# Fitting a nanobody to an acidic, partly greasy surface

How do you bind a surface where oil and charge sit side by side? Our target is a sequence from Kurthia pyruvate kinase, and the site spans a helical stretch and neighboring strands, mixing leucines, isoleucines and a phenylalanine with many carboxylates. A binder must cover the nonpolar groups without stripping water from charges it cannot compensate.

The target sequence is: MKAIVDRFELCLVVIELEDGTTQDIPRSQCPDEIEVGQAIDIAEDGTITIDEARTQTLQEEIDELADDLFEE

The starting nanobody is: QVQLVESVGGLVQPGDSLRLSCAASGPGFDRSLMAWFRQVPGKEREFVSHIDLYGRTKYADSVEGRFTISRDSAKRTVYLQMNTLAPEDTAAYYCAAYELYRRGGELGVASISWGQGTLVTVSS

Folding the sequences together gives this model.
Amino acid sequence: MKAIVDRFELCLVVIELEDGTTQDIPRSQCPDEIEVGQAIDIAEDGTITIDEARTQTLQEEIDELADDLFEE
Amino acid sequence: QVQLVESVGGLVQPGDSLRLSCAASGPGFDRSLMAWFRQVPGKEREFVSHIDLYGRTKYADSVEGRFTISRDSAKRTVYLQMNTLAPEDTAAYYCAAYELYRRGGELGVASISWGQGTLVTVSS
Repeated sequence: MKAIVDRFELCLVVIELEDGTTQDIPRSQCPDEIEVGQAIDIAEDGTITIDEARTQTLQEEIDELADDLFEE
Repeated sequence: QVQLVESVGGLVQPGDSLRLSCAASGPGFDRSLMAWFRQVPGKEREFVSHIDLYGRTKYADSVEGRFTISRDSAKRTVYLQMNTLAPEDTAAYYCAAYELYRRGGELGVASISWGQGTLVTVSS
């Protein structure tokens, strides 16, 4: 299952699924280095891993948006 | 929507340093692009710097090398460290939050919030 980290709330990580819905995951179930904006994969056994390639793609999309917003 | 409150600016001499802060409250800080703008009276508001949700930064040519933007997620605060200030840096400085969203996979801006503005004066 694929998701993006939306925000942190106390001891929960709020994630957004591909269909636009959100779920709450205990922060203790996430890798220590988890951060807002990262793409993650949730295995069938509940194991959460950071998808670095997809995260880089998301970062490139942010770069394109920022270029449009903040033209010099 | 994020609410933003900037620190008090100041009057400084050329060559001085000054650090501005922008405290955020309400939801959405973590998913926002944070930016600083400045405005000299009678001119259009000018981009100074931005920092994205991953901590990556960009600067206008006029301030690169002298100004540093940073963010602290625990304190929900964005900073602008201004070094080697010159009279041309005199302006009202504004903090802005561009709250992002994805709709059908497309990335966009849901809202833009602005601070009240704070005056920085560098004497000539």

Residues are numbered sequentially along each chain, not by an antibody scheme. Every structure and binding effect here is a prediction from modelled interfaces, not a measurement. Each step alters the parent sequence, meaning the best design so far, and substitutions are always in the binder.

## 1. Positions 54, 101 and 102

We change tyrosine 54 to histidine in CDR2, with tyrosine 101 to arginine and arginine 102 to leucine in CDR3. The variant is predicted to bind more tightly and becomes the parent sequence.

His54 still rests against target Gly37 and Gln59, without tyrosine's hydrogen bond to the Gly37 backbone. Arg101 forms a salt bridge with target Asp6, where tyrosine had no steady partner. Position 102 leaves target Leu58 and Glu61 for Ile4 and Glu16, hydrogen-bonding to the latter through its backbone. A better grip on the strands may explain the gain, but we cannot credit any single substitution.

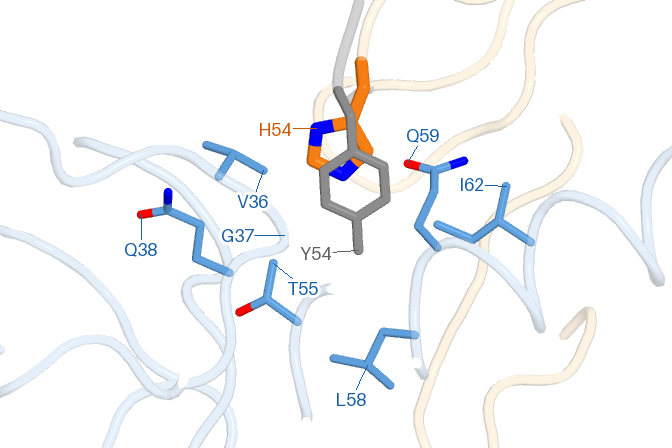
Tyrosine 54 to histidine, with the old side chain gray, the new one orange, and target residues including Gly37 and Gln59 blue. Throughout, dashed lines are the polar contacts of just the one model drawn; the text follows the consensus of the predictions, so the two can differ.

## 2. Positions 31, 53 and 98

Changing arginine 31 to lysine in CDR1, leucine 53 to isoleucine and tyrosine 98 to phenylalanine is predicted to impair binding greatly. The parent sequence stays.

Arg31 bridges target Asp6 and Glu16, whereas lysine reaches only Asp6. Ile53 loses target Val36, while Phe98 keeps tyrosine's partners. Binder Arg101 and Leu102 also release target Asp6 and Glu16, so a loosened hold on the strands is a plausible cause.

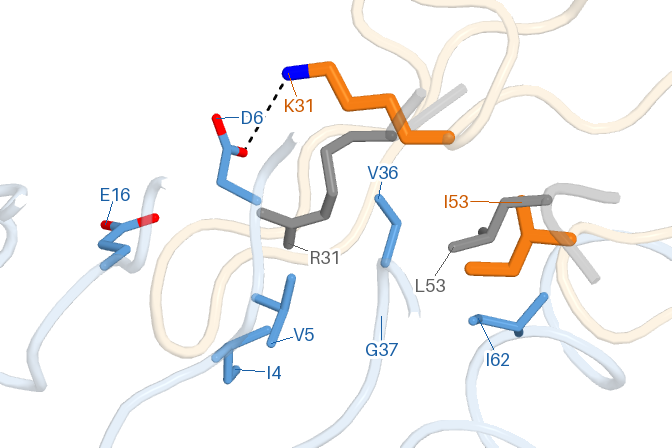
Arginine 31 to lysine and leucine 53 to isoleucine, near target Asp6, Glu16, Val36 and Ile62.

## 3. Positions 30, 101 and 102

With aspartate 30 to lysine, arginine 101 to leucine and leucine 102 to alanine, the nanobody is predicted to bind far more weakly, and we keep none of them.

The model finds no reliable placement, so there are no new contacts to read. The replaced side chains supplied packing on target Val36, a salt bridge to Asp6, and packing on Ile4 and Glu16, respectively. Which loss matters most is unresolved.

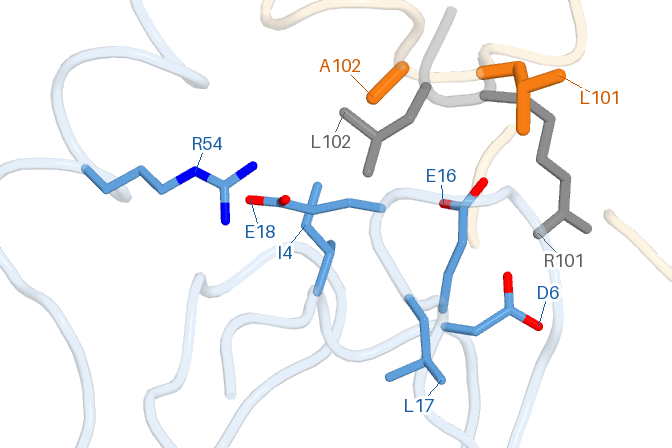
Leucine 102 to alanine and arginine 101 to leucine, laid onto the earlier pose beside target Ile4, Asp6 and Glu16.

## 4. Positions 56, 102 and 108

Next come arginine 56 to tyrosine, leucine 102 to phenylalanine and glycine 108 to histidine. Together they are predicted to impair binding and are dropped.

Tyr56 still touches target Gln59 but, being uncharged, cannot keep the salt bridge to Asp63. Phe102 retains target Ile4 and the backbone bond to Glu16, yet stops packing against that glutamate. His108 finds no lasting partner. The added bulk seems to buy little.

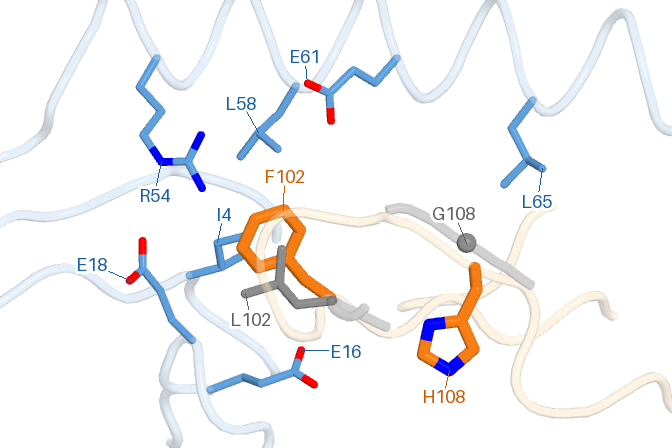
Leucine 102 to phenylalanine and glycine 108 to histidine, with target Ile4, Glu16 and Leu65.

## 5. Position 98

On its own, tyrosine 98 to phenylalanine is predicted to improve binding, and it joins the parent sequence.

Both rings lie against target Leu69 and Phe70. This nonpolar patch may prefer a ring without a hydroxyl, which is costly to bury unpaired. Elsewhere, binder His54 gains a hydrogen bond to target Gln59, and binder Val109 loses target Leu69. Notice that the poor outcome of step 2 concealed a favorable substitution.

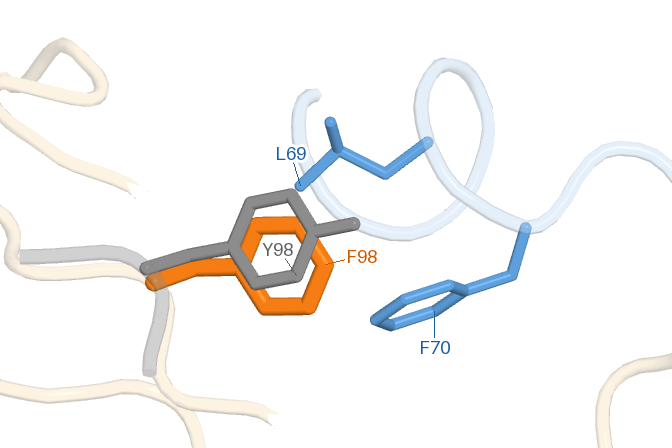
Tyrosine 98 to phenylalanine beside target Leu69 and Phe70.

## 6. Position 52

Aspartate 52 to threonine, in CDR2, gives a variant predicted to bind more weakly, so aspartate stays.

Both residues touch target Ile62, and threonine removes a negative charge near target Asp63, which ought to help. However, binder His54 shifts from target Gly37 and its Gln59 hydrogen bond toward Ile62 and Asp63. Perhaps aspartate helps shape the loop.

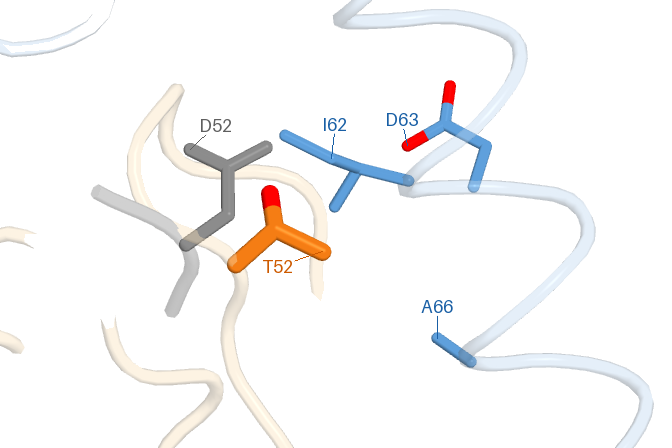
Aspartate 52 to threonine near target Ile62, Asp63 and Ala66.

## 7. Positions 52, 102 and 105

We combine aspartate 52 to leucine, leucine 102 to histidine and glycine 105 to glutamine. The set is predicted to impair binding severely and is discarded.

Leu52 spreads over target Ile62, Asp63 and Ala66, but binder His50, Leu53 and His54 each lose packing. His102 keeps target Ile4 while trading Glu16 for Leu58 and a hydrogen bond to Glu61. Gln105 makes no stable contact. Either loop's rearrangement could be responsible.

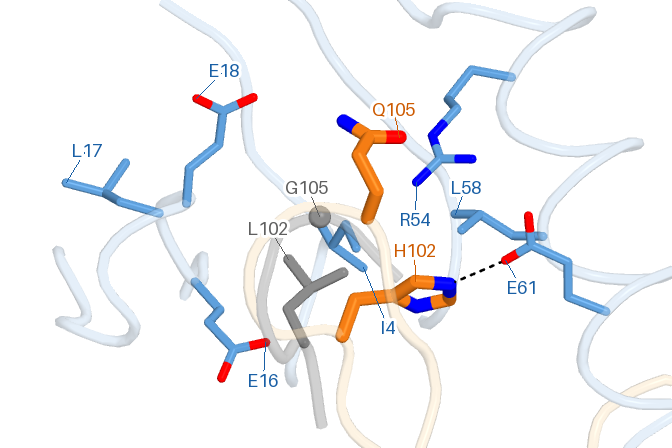
Leucine 102 to histidine and glycine 105 to glutamine, with target Ile4, Glu16, Leu58 and Glu61.

## 8. Position 100

Leucine 100 to aspartate, in CDR3, is predicted to make the nanobody bind much more weakly. Leucine is retained.

The leucine sits against target Ile62. Aspartate puts a carboxylate against target Leu58 and Ile62, close to the negative Glu61, and the whole pose shifts. It probably pays twice, for lost water and for repulsion.

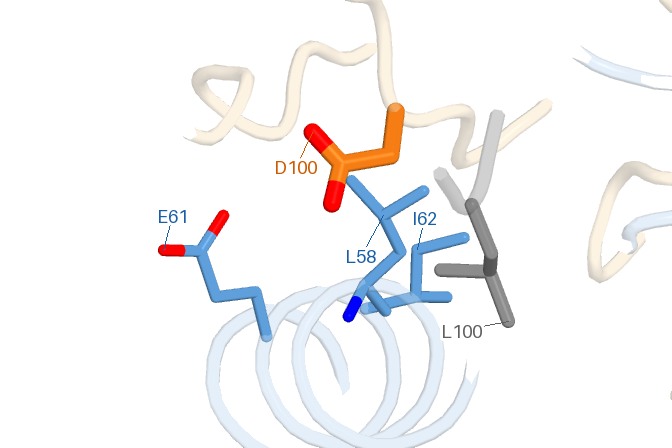
Leucine 100 to aspartate, with the old binder laid onto the new pose near target Leu58, Glu61 and Ile62.

## 9. Position 30

In CDR1, aspartate 30 to tyrosine is predicted to impair binding, leaving the parent sequence unchanged.

Either side chain touches target Arg7, so the ring adds no partner, and binder His54 loses its hydrogen bond to target Gln59. Giving up a negative charge beside arginine may be the cost, although no salt bridge is modelled there.

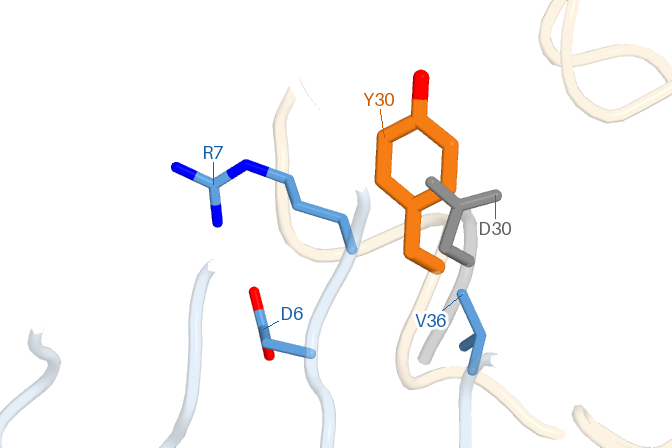
Aspartate 30 to tyrosine near target Asp6, Arg7 and Val36.

## 10. Position 53

With leucine 53 to proline, the nanobody is predicted to bind about as tightly as before, and we keep leucine.

Leucine rests on target Ile62, whereas proline only grazes Ile62 and Val36. That packing apparently contributes little, or proline's rigidity makes up for its loss.

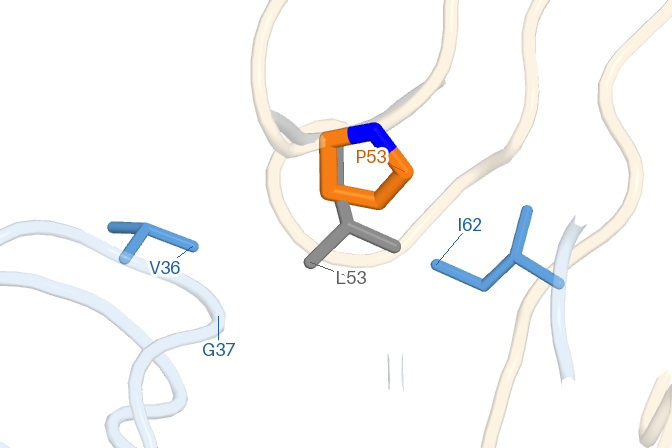
Leucine 53 to proline beside target Val36, Gly37 and Ile62.

## 11. Position 56

Arginine 56 to lysine preserves a charge in CDR2. It is predicted to impair binding and is not carried forward.

Lysine keeps the salt bridge to target Asp63 but loses arginine's packing on Gln59 and hydrogen bond to its backbone. Binder His54 also leaves that glutamine, and new contacts elsewhere do not compensate. Arginine's broad guanidinium group seems able to serve both target residues, as neither lysine nor tyrosine does.

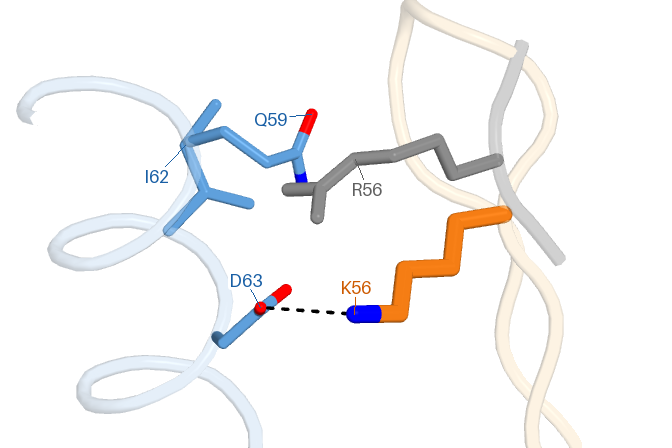
Arginine 56 to lysine with target Gln59, Ile62 and Asp63.

## 12. Position 30

We now take aspartate 30 to glutamate. This variant is predicted to bind more tightly and becomes the parent sequence.

Glutamate touches target Arg7 just as aspartate does, and binder Leu53 loses target Ile62, so the contacts do not explain the gain. The longer side chain might position its charge better near the arginine.

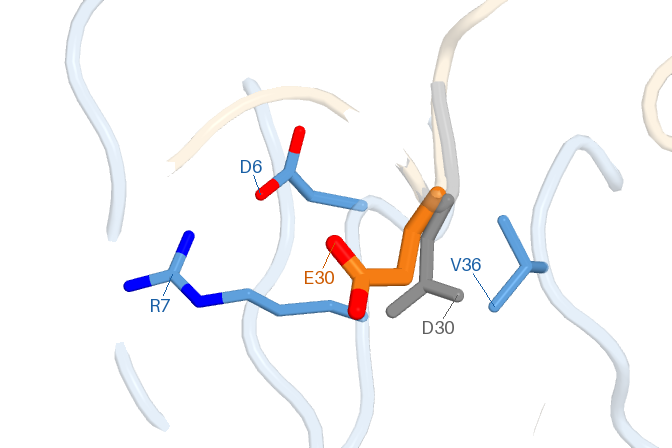
Aspartate 30 to glutamate near target Asp6, Arg7 and Val36.

## 13. Position 98

Phenylalanine 98 to tryptophan is predicted to impair binding sharply, so phenylalanine remains.

The indole meets the same target residues, Leu69 and Phe70, while binder Leu102 loses its backbone bond to target Glu16. A larger ring may displace CDR3. Given the tyrosine result too, this patch appears to suit a compact, wholly nonpolar ring.

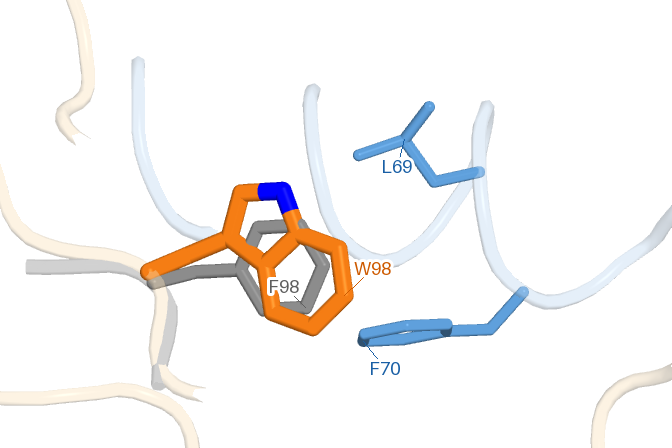
Phenylalanine 98 to tryptophan, with the old binder laid onto the new pose beside target Leu69 and Phe70.

## 14. Positions 31, 58 and 108

Here we change arginine 31 to lysine, lysine 58 to arginine and glycine 108 to phenylalanine. The result is predicted to bind far more weakly and is set aside.

No dependable pose emerges. In the parent sequence, Arg31 bridges target Asp6 and Glu16, while Lys58 and Gly108 merely brush target Asp67 and Leu65. Disturbed salt bridges or crowding by the new ring could each contribute.

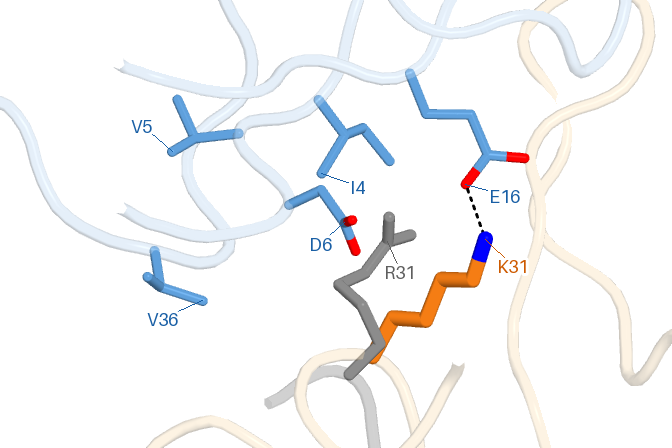
Arginine 31 to lysine near target Ile4, Asp6 and Glu16.

## 15. Position 102

Leucine 102 to tryptophan is predicted to impair binding, and leucine stays.

Tryptophan reaches widely, touching target Lys2, Ala3, Ile4, Leu17, Glu18 and Arg54, but gives up both the packing and the backbone bond at Glu16. Fit seems to matter more here than the area covered.

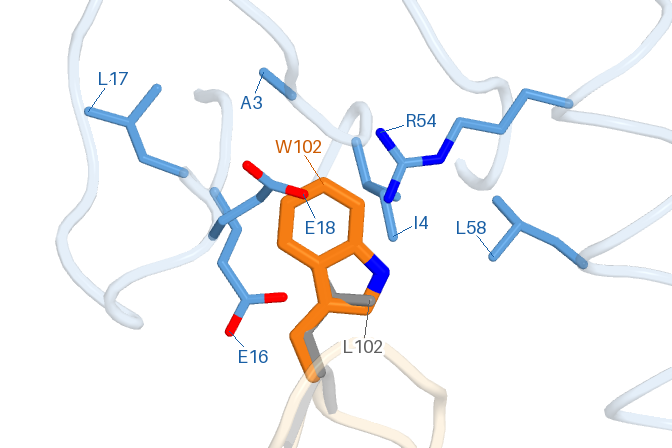
Leucine 102 to tryptophan among target Ile4, Glu16, Leu17, Glu18 and Arg54.

## 16. Position 107

Shortening leucine 107 to valine in CDR3 yields a nanobody predicted to bind much more weakly, which we do not keep.

Leucine spans target Leu58 and Ile62. Valine retains Ile62 and the backbone bond to target Glu61, but packs against that glutamate instead of Leu58. Binder Leu102 also loses target Glu16, suggesting that leucine's reach helps seat the whole loop.

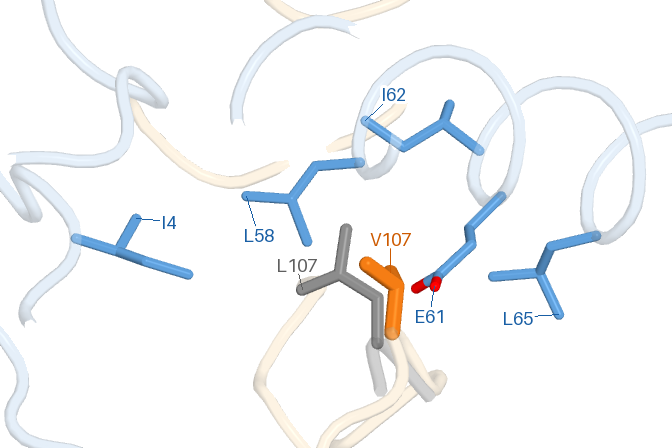
Leucine 107 to valine beside target Leu58, Glu61 and Ile62.

## 17. Position 31

By itself, arginine 31 to lysine is predicted to impair binding greatly, and the parent sequence stands.

Lysine holds target Asp6, loses Glu16 and sits near the positive Arg7. Binder Arg103 picks up target Glu16, without rescuing the outcome. Arginine's forked tip probably matters because it can engage both carboxylates. This substitution could also account for much of the loss in steps 2 and 14.

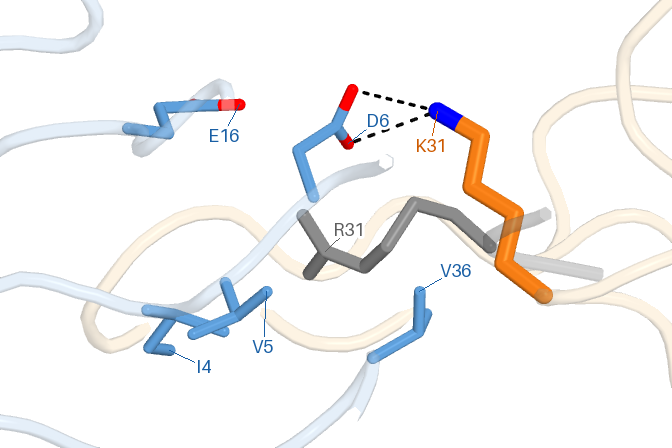
Arginine 31 to lysine with target Ile4, Asp6 and Glu16.

## What the target asks of a binder

The best design comes from step 12 and is predicted to bind far more tightly than the starting nanobody. It carries Glu30, His54, Phe98, Arg101 and Leu102.

Its sequence is: QVQLVESVGGLVQPGDSLRLSCAASGPGFERSLMAWFRQVPGKEREFVSHIDLHGRTKYADSVEGRFTISRDSAKRTVYLQMNTLAPEDTAAYYCAAFELRLRGGELGVASISWGQGTLVTVSS

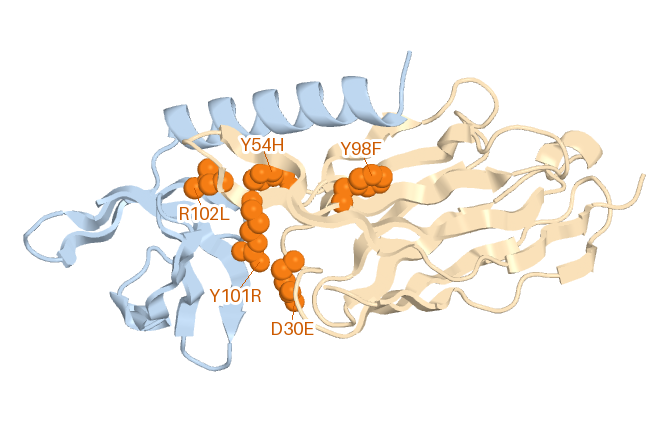
The final complex, with the target pale blue, the binder pale orange and side chains that differ from the start as orange spheres.

Along the target's helix, the predictions favor nonpolar side chains of the right size: binder Leu100 on Ile62, Leu107 across Leu58 and Ile62, and Phe98 on Leu69 and Phe70. Binder Leu33, Ala35, Phe37, Phe47 and His50 also surround target Phe70, though none is varied here.

For the target's acids, they favor arginine: binder Arg31 for Asp6 and Glu16, and Arg56 for Asp63 and neighboring Gln59. Binder Leu102 suits target Ile4 and Glu16, and glutamate at binder position 30 does best beside target Arg7. Binder Arg101 on target Asp6 and His54 on target Gln59 belong to the favored design, but neither is tested alone.

The predictions argue against lysine at binder positions 31 and 56, tryptophan at 98 or 102, aspartate at 100, valine at 107, and removing Asp52 merely because it lies near another acid. On this surface, they reward charge and grease only when the shape fits too.